Side-chain edits in a minibinder against a bacterial DUF433 protein

The target is a bacterial protein containing a DUF433 domain.

Target sequence: MDWKIHIISTPDVLRGKPRIKGTRIPVSLVLGYLAAGKGADEIIEEFPDLTKEQITACLSYARELSEFEVAAI

The binder is a helical miniprotein of 84 residues.

Starting sequence: SRKEEKKKFIKKAVEAGISPSEAKAMYSISKRSKKGGKAFYKAVMSGESKDAILEEYDKLALELFSSPEEIDEAWFEAAEEENQ

Co-folded model of the target and the binder:
């Protein structure tokens, strides 16, 4: 999954937080629902414009981040 | 009334291409600022394009939030209002 087709970050929007393209929905909001045990269908009930691809893209983004070590320690 | 104002706002935002859930959250967040919230509200109610409405929201969010954590808290709070 190439999350870059669904997710963007720019310095002047959401203070640089990653968001779903065409929206102001933060990726962290989607990840927060998943961490609370909600599935993709439950998230789409709250945000009907989201697709399973966009939700999967949020997970792919988080997975890619987790592959980087925290160099700023 | 306040309820009818919110319904009209959401209808106009959805017509511009903003999802109902996003519109509800943005409405709730916009109430945190009198001046910035008014400008954002006017953009939606005037029937501006999606891009113009989002630009006004970005200005409002820059005014309201000093940190990424404040953005998360606001979005979760707005979503919780919809579930109660």

The target site consists largely of loops, spanning Asp12 to Lys17, Gly22 to Pro26 and Glu46 to Asp49, together with the helical residues Ser28, Leu29, Gly32 and Tyr33. It mixes charged side chains, hydrophobic patches and accessible backbone. All structures and binding effects described here are computed, and only experiments could confirm them.

Each candidate makes two edits to the binder and is compared with the working design, the best so far, which is initially the starting sequence.

(1) The first candidate changes glutamate 22 to serine and isoleucine 71 to tyrosine. Glu22, in helix 2, lies against target Thr23 and Ile25 and hydrogen-bonds to the Arg24 backbone; Ile71, in helix 5, touches target Leu14 and Lys17. Predicted affinity falls, and no reliable pose emerges. Serine may be too short to replace glutamate, or tyrosine too bulky for its site.

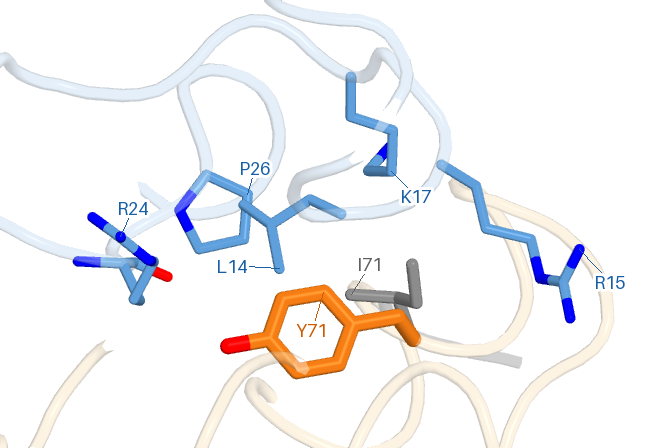
Isoleucine 71 to tyrosine, overlaid on the earlier pose near target Leu14 and Lys17, with the old side chain gray, the new one orange and target residues blue. Dashes in these pictures mark polar contacts in a single prediction; a bond that most other predictions lack is treated as absent in the text.

(2) Next come isoleucine 18 to arginine and leucine 54 to tyrosine. Ile18, in a loop, has no consistent target contact, while Leu54 in helix 4 rests on target Arg24. The pair is predicted to weaken binding, leaving the binder's placement uncertain. A ring might crowd Arg24, or a charge at position 18 might disturb the binder's own packing.

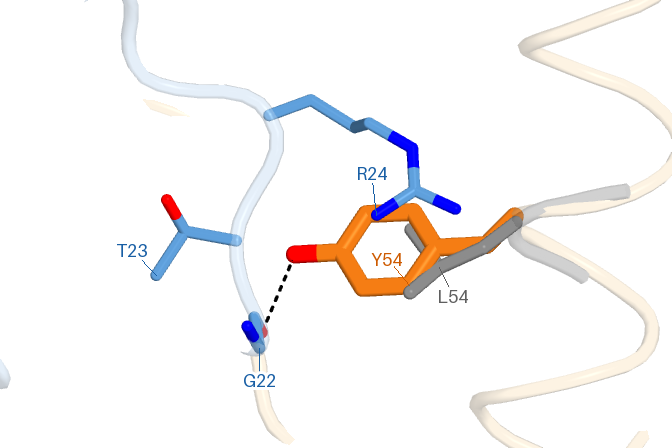
Leucine 54 to tyrosine, beside target Gly22, Thr23 and Arg24.

(3) This candidate combines aspartate 58 to leucine with tryptophan 75 to arginine. Asp58, in helix 4, touches target Val13 and forms a salt bridge with Arg24. Trp75, in helix 5, covers target Arg24, Ile25, Pro26, Leu29 and Phe47. Computed binding goes down, without a dependable pose. Removing a negative charge and adding a positive one near Arg24 is plausibly unfavorable, as is losing the broad indole ring.

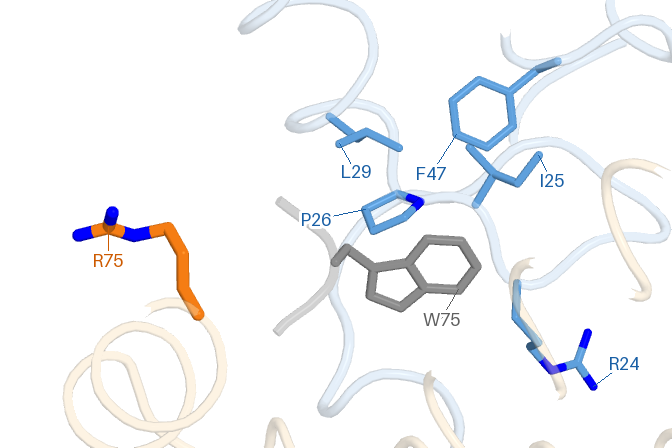
Tryptophan 75 to arginine, overlaid on the earlier pose among target Arg24, Pro26 and Phe47.

(4) Helix 4 receives leucine 54 to asparagine and leucine 62 to glutamine. Leu54 touches target Arg24, and Leu62 hydrogen-bonds through its backbone to target Arg15. The combination is predicted to be neutral. Both new residues keep those contacts, while binder Asp58 loses its packing on Val13 and Arg24 but retains its salt bridge. Neither position appears to require leucine.

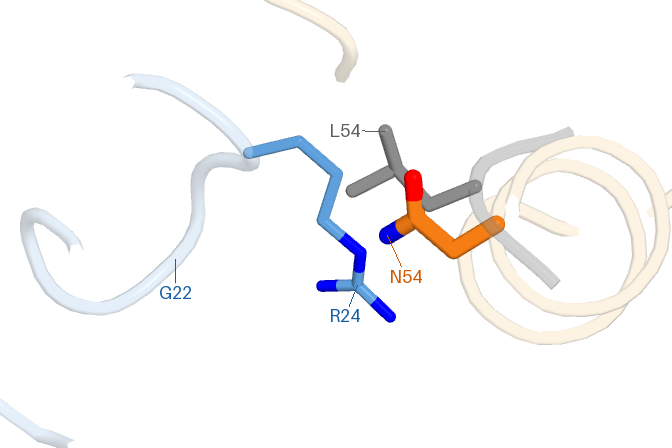
Leucine 54 to asparagine, near target Gly22 and Arg24.

(5) The edits are aspartate 58 to tryptophan, at the salt bridge with target Arg24, and serine 66 to tyrosine, at a loop position that grazes target Arg15. They are predicted to impair binding. The modelled complex is too uncertain to assign contacts, but tryptophan cannot supply aspartate's charge and may not fit its space.

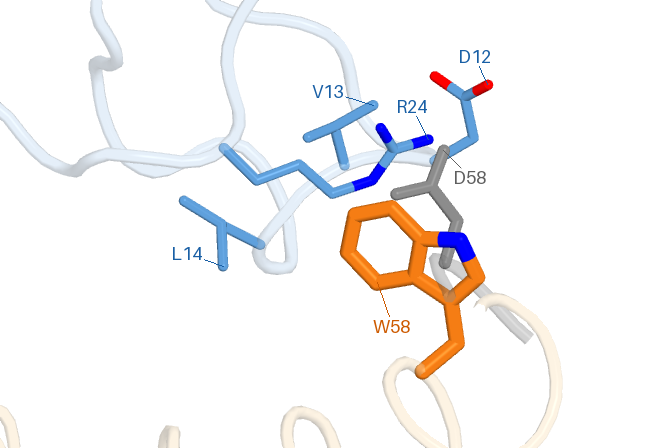
Aspartate 58 to tryptophan, near target Val13 and Arg24.

(6) Leucine 62 to glutamate accompanies tryptophan 75 to proline. Leu62 makes the backbone bond to target Arg15, and Trp75 covers the patch around target Pro26. Predicted affinity is about unchanged, and the working design stays. This is surprising, since proline removes the aromatic surface and tends to break helices. With no trustworthy pose to explain it, the result is weak evidence that Trp75 is dispensable.

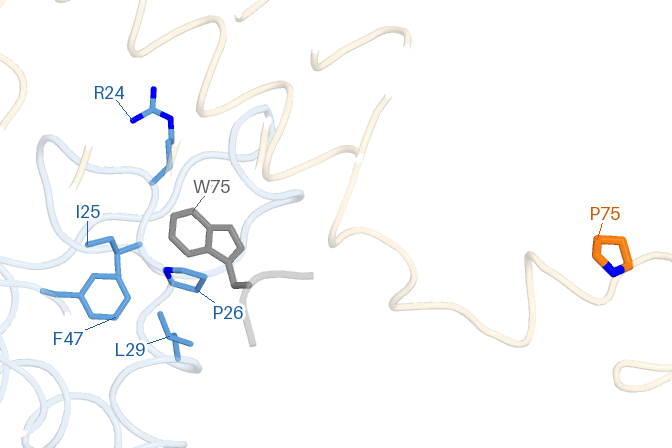
Tryptophan 75 to proline, overlaid on the earlier pose by target Ile25, Pro26 and Leu29.

(7) Here the edits are aspartate 58 to glycine and phenylalanine 76 to asparagine. Asp58 pairs with target Arg24, while Phe76 in helix 5 lies over target Leu29 and Gly32. Together they are predicted to be deleterious, and the pose is unresolved. Glycine forfeits the salt bridge and may loosen the helix, while asparagine offers little hydrophobic cover.

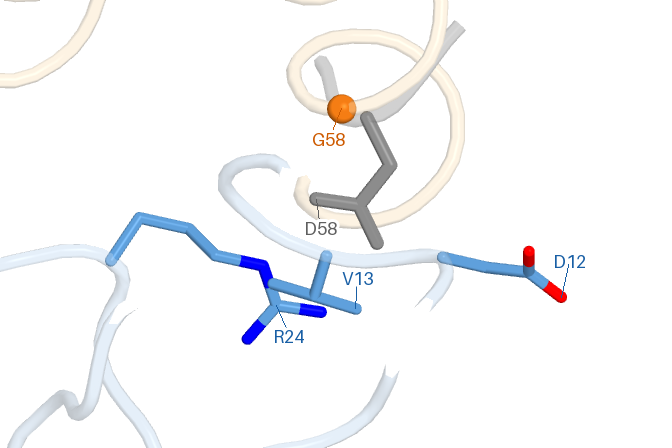
Aspartate 58 to glycine, overlaid on the earlier pose near target Val13 and Arg24.

(8) Lysine 50 to arginine is paired with asparagine 83 to glutamine. Lys50, in helix 4, hydrogen-bonds to the backbone of target Gly22, and Asn83, in helix 5, to target Glu46. Computed binding holds roughly steady, and neither edit is kept. Both preserve the original chemistry, which may explain the tolerance, although the pose is too doubtful to show whether the bonds survive.

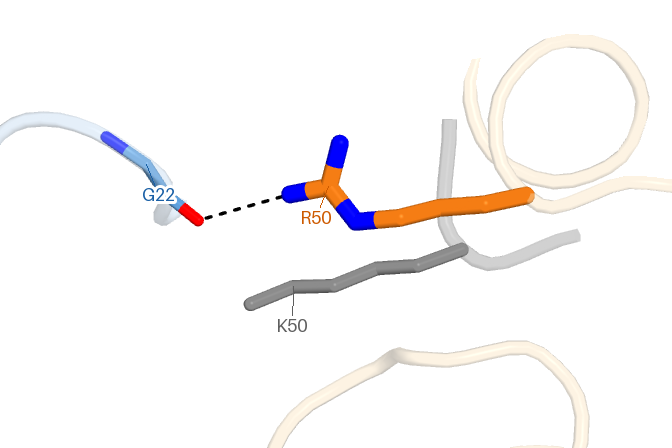
Lysine 50 to arginine, beside target Gly22.

(9) The candidate carries leucine 62 to methionine, at the backbone bond to target Arg15, and phenylalanine 76 to histidine, over target Leu29 and Gly32. The predicted effect is neutral, with no secure placement of the binder. Histidine may preserve some flat-ring packing, and methionine resembles leucine.

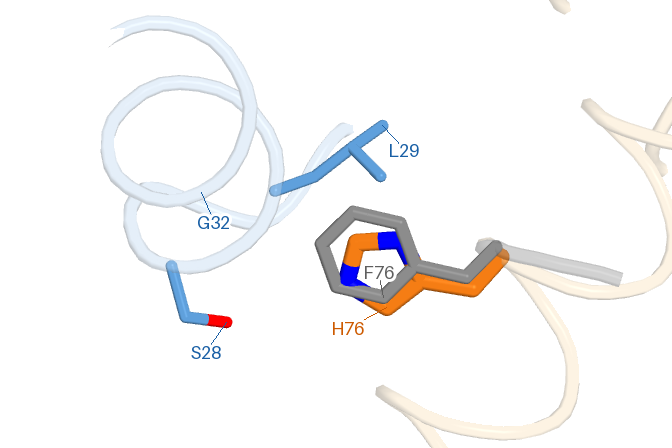
Phenylalanine 76 to histidine, by target Ser28, Leu29 and Gly32.

(10) Two acidic positions change: aspartate 58 to glutamate and aspartate 72 to asparagine. Asp58 pairs with target Arg24; Asp72, in helix 5, forms a salt bridge with target Lys17 and a hydrogen bond with Ser28. Predicted affinity falls, and the new contacts cannot be established. Either the longer reach at 58 or the lost charge at 72 could be responsible.

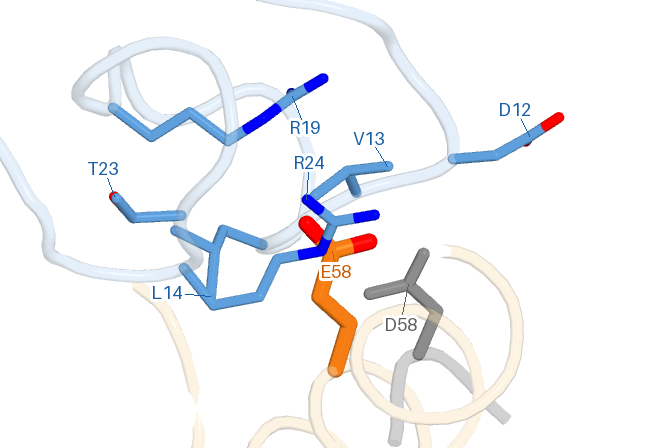
Aspartate 58 to glutamate, overlaid on the earlier pose near target Val13, Arg19 and Arg24.

(11) Helix 4 takes tyrosine 57 to phenylalanine and leucine 62 to lysine. Tyr57 lies against target Arg24, and Leu62 bonds through its backbone to target Arg15. The pair is predicted to strengthen binding greatly and is carried into the working design. Phe57 keeps the Arg24 contact without the hydroxyl, while Lys62 keeps the backbone bond and reaches target Asp12. A long, positive side chain plausibly suits that acidic residue, a role that glutamine, glutamate and methionine could not fully play. Phe57 may nevertheless share the credit.

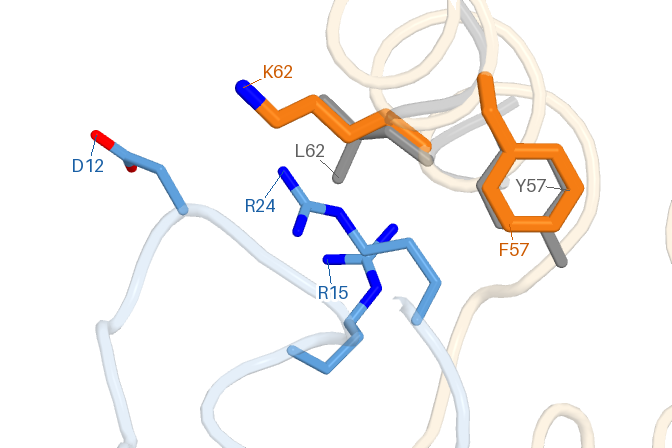
Leucine 62 to lysine and tyrosine 57 to phenylalanine, with target Asp12, Arg15 and Arg24.

(12) The next edits are serine 19 to glycine and alanine 61 to glutamine. Ser19, in the loop before helix 2, now touches and hydrogen-bonds to target Asp49; Ala61, in helix 4, has no stable target contact. Computed binding goes up sharply, and both edits join the working design. Gly19 only brushes Asp49, and Gln61 only brushes target Leu14. However, binder Pro20 now rests on Asp49, and the backbone of binder Glu22 hydrogen-bonds to it. Glycine may let the start of helix 2 settle against this carboxylate, though its effect cannot be separated from that of Gln61.

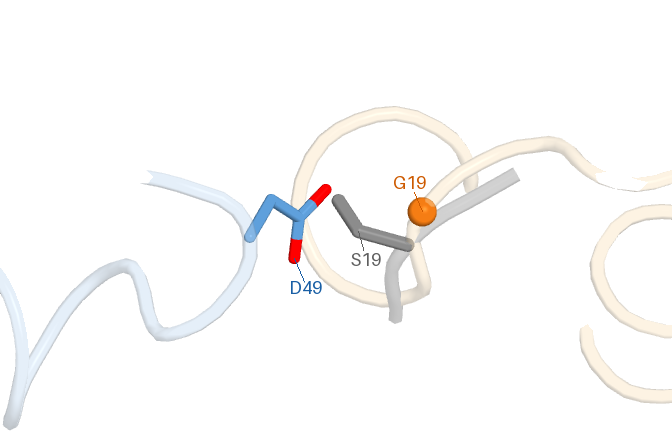
Serine 19 to glycine, beside target Asp49.

(13) Aspartate 58 to glutamine is combined with phenylalanine 65 to tyrosine. Asp58 contacts target Val13 and Arg24, and the loop residue Phe65 makes a backbone hydrogen bond to target Arg15. Predicted affinity falls steeply, with no credible pose. Glutamine can hydrogen-bond but cannot form a salt bridge, a likely cost, and the added hydroxyl at 65 may also matter.

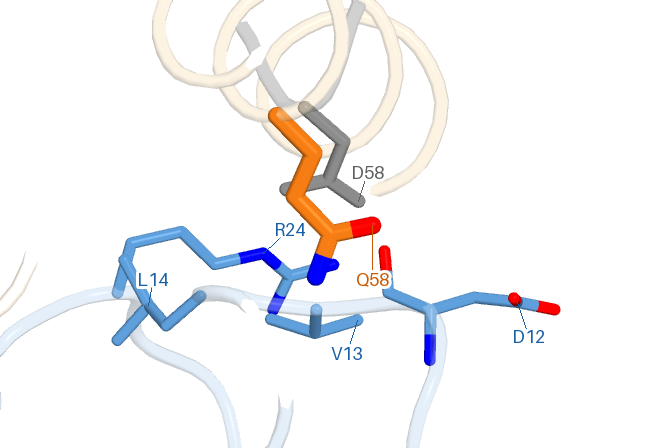
Aspartate 58 to glutamine, overlaid on the earlier pose near target Val13 and Arg24.

(14) Helix 5 receives isoleucine 71 to phenylalanine and aspartate 72 to leucine. Ile71 now touches target Leu14, Arg15 and Lys17, while Asp72 binds target Lys17 and Ser28. The edits are predicted to impair binding severely, and the placement becomes uncertain. Leucine can make neither of aspartate's polar interactions, and a ring at 71 may again be too large.

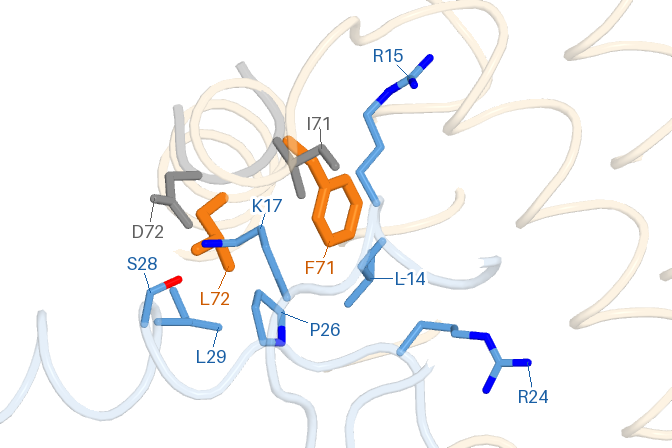
Aspartate 72 to leucine and isoleucine 71 to phenylalanine, overlaid on the earlier pose by target Leu14, Lys17 and Ser28.

(15) Aspartate 58 to glutamate, opposite target Arg24, returns alongside serine 66 to lysine, at the position skimming target Arg15. This pairing is predicted to be strongly deleterious. No firm pose is available, but glutamate may misplace the carboxylate, and lysine may be repelled by Arg15.

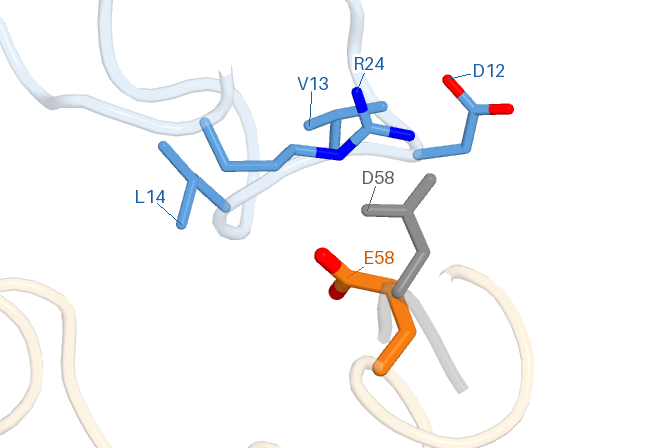
Aspartate 58 to glutamate, with target Val13, Leu14 and Arg24.

(16) In helix 2, the edits are serine 21 to histidine and methionine 26 to phenylalanine. Ser21 touches target Phe47 and hydrogen-bonds to Asp49 through both backbone and side chain; Met26 rests on target Arg24. Computed binding goes down markedly. Phe26 still meets Arg24, and His21 keeps the Phe47 contact and backbone bond but loses the side-chain bond. In helix 5, Trp75 and Ala79 gain contact with target Leu29 and Tyr33, respectively, while Phe76 leaves target Ser28 and Asn83 releases Glu46. The bulkier residues may shift the interface at the expense of polar contacts.

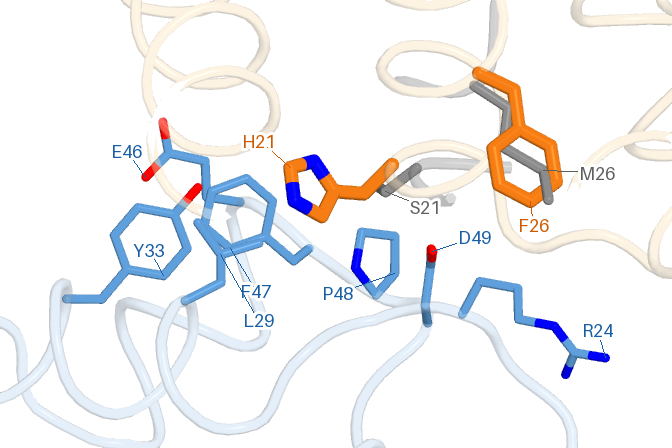
Serine 21 to histidine and methionine 26 to phenylalanine, with target Arg24, Phe47 and Asp49.

(17) Serine 21 to glycine, by target Phe47 and Asp49, accompanies aspartate 58 to glutamate, by target Val13 and Arg24. The candidate is predicted to weaken binding. Gly21 retains only the backbone bond to Asp49. Glu58 still touches Val13, but bonds to the target Leu14 backbone instead of pairing with Arg24, suggesting that charge alone is insufficient. Binder Pro20 and Ala79 gain contact with target Pro48 and Tyr33, respectively, while binder Lys62 loses its packing on target Asp12 and Asn83 leaves Glu46.

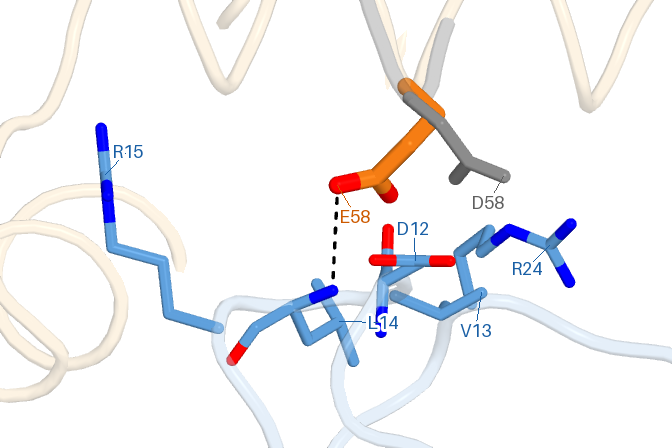
Aspartate 58 to glutamate, among target Val13, Leu14 and Arg24.

The best design overall is candidate 12, which carries Gly19, Phe57, Gln61 and Lys62. Its predicted binding is far stronger than that of the starting design, and its interface is modelled with confidence.

Final sequence: SRKEEKKKFIKKAVEAGIGPSEAKAMYSISKRSKKGGKAFYKAVMSGESKDAILEEFDKLQKELFSSPEEIDEAWFEAAEEENQ

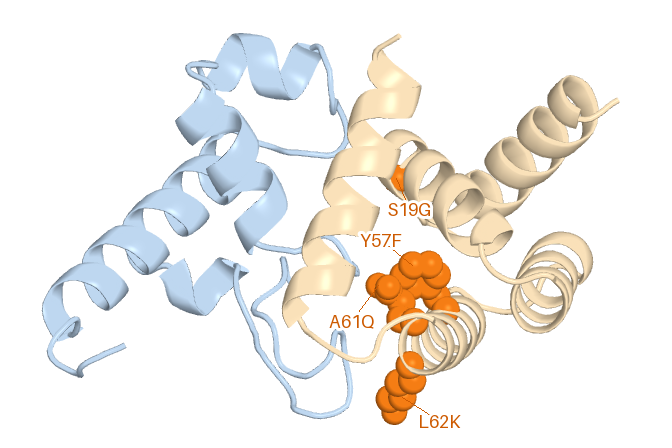
The final complex, with the target pale blue, the binder pale orange and side chains that differ from the start as orange spheres.

Because the edits come in pairs, preferences at single positions remain inferences. The predictions favor surrounding target Arg24 with binder Met26, Leu54, Phe57 and Trp75 and pairing it with a short acid, Asp58. Every candidate replacing that aspartate has lower predicted affinity, even with glutamate. They also favor Asp72 against target Lys17 and Ser28, a branched aliphatic residue at 71 against Leu14, and a ring at 76 over Leu29 and Gly32. The evidence for tryptophan at 75 is mixed.

At the edges of the site, the predictions favor Lys62 reaching target Asp12, and Gly19 with Ser21, where binder backbone and a small hydroxyl meet target Asp49. Gln61 accompanies that gain without a clear role. They argue against removing either salt-bridging aspartate, replacing Ser21 or Glu22, placing new aromatic rings at 26, 54 or 71, or adding bulk or positive charge at 66.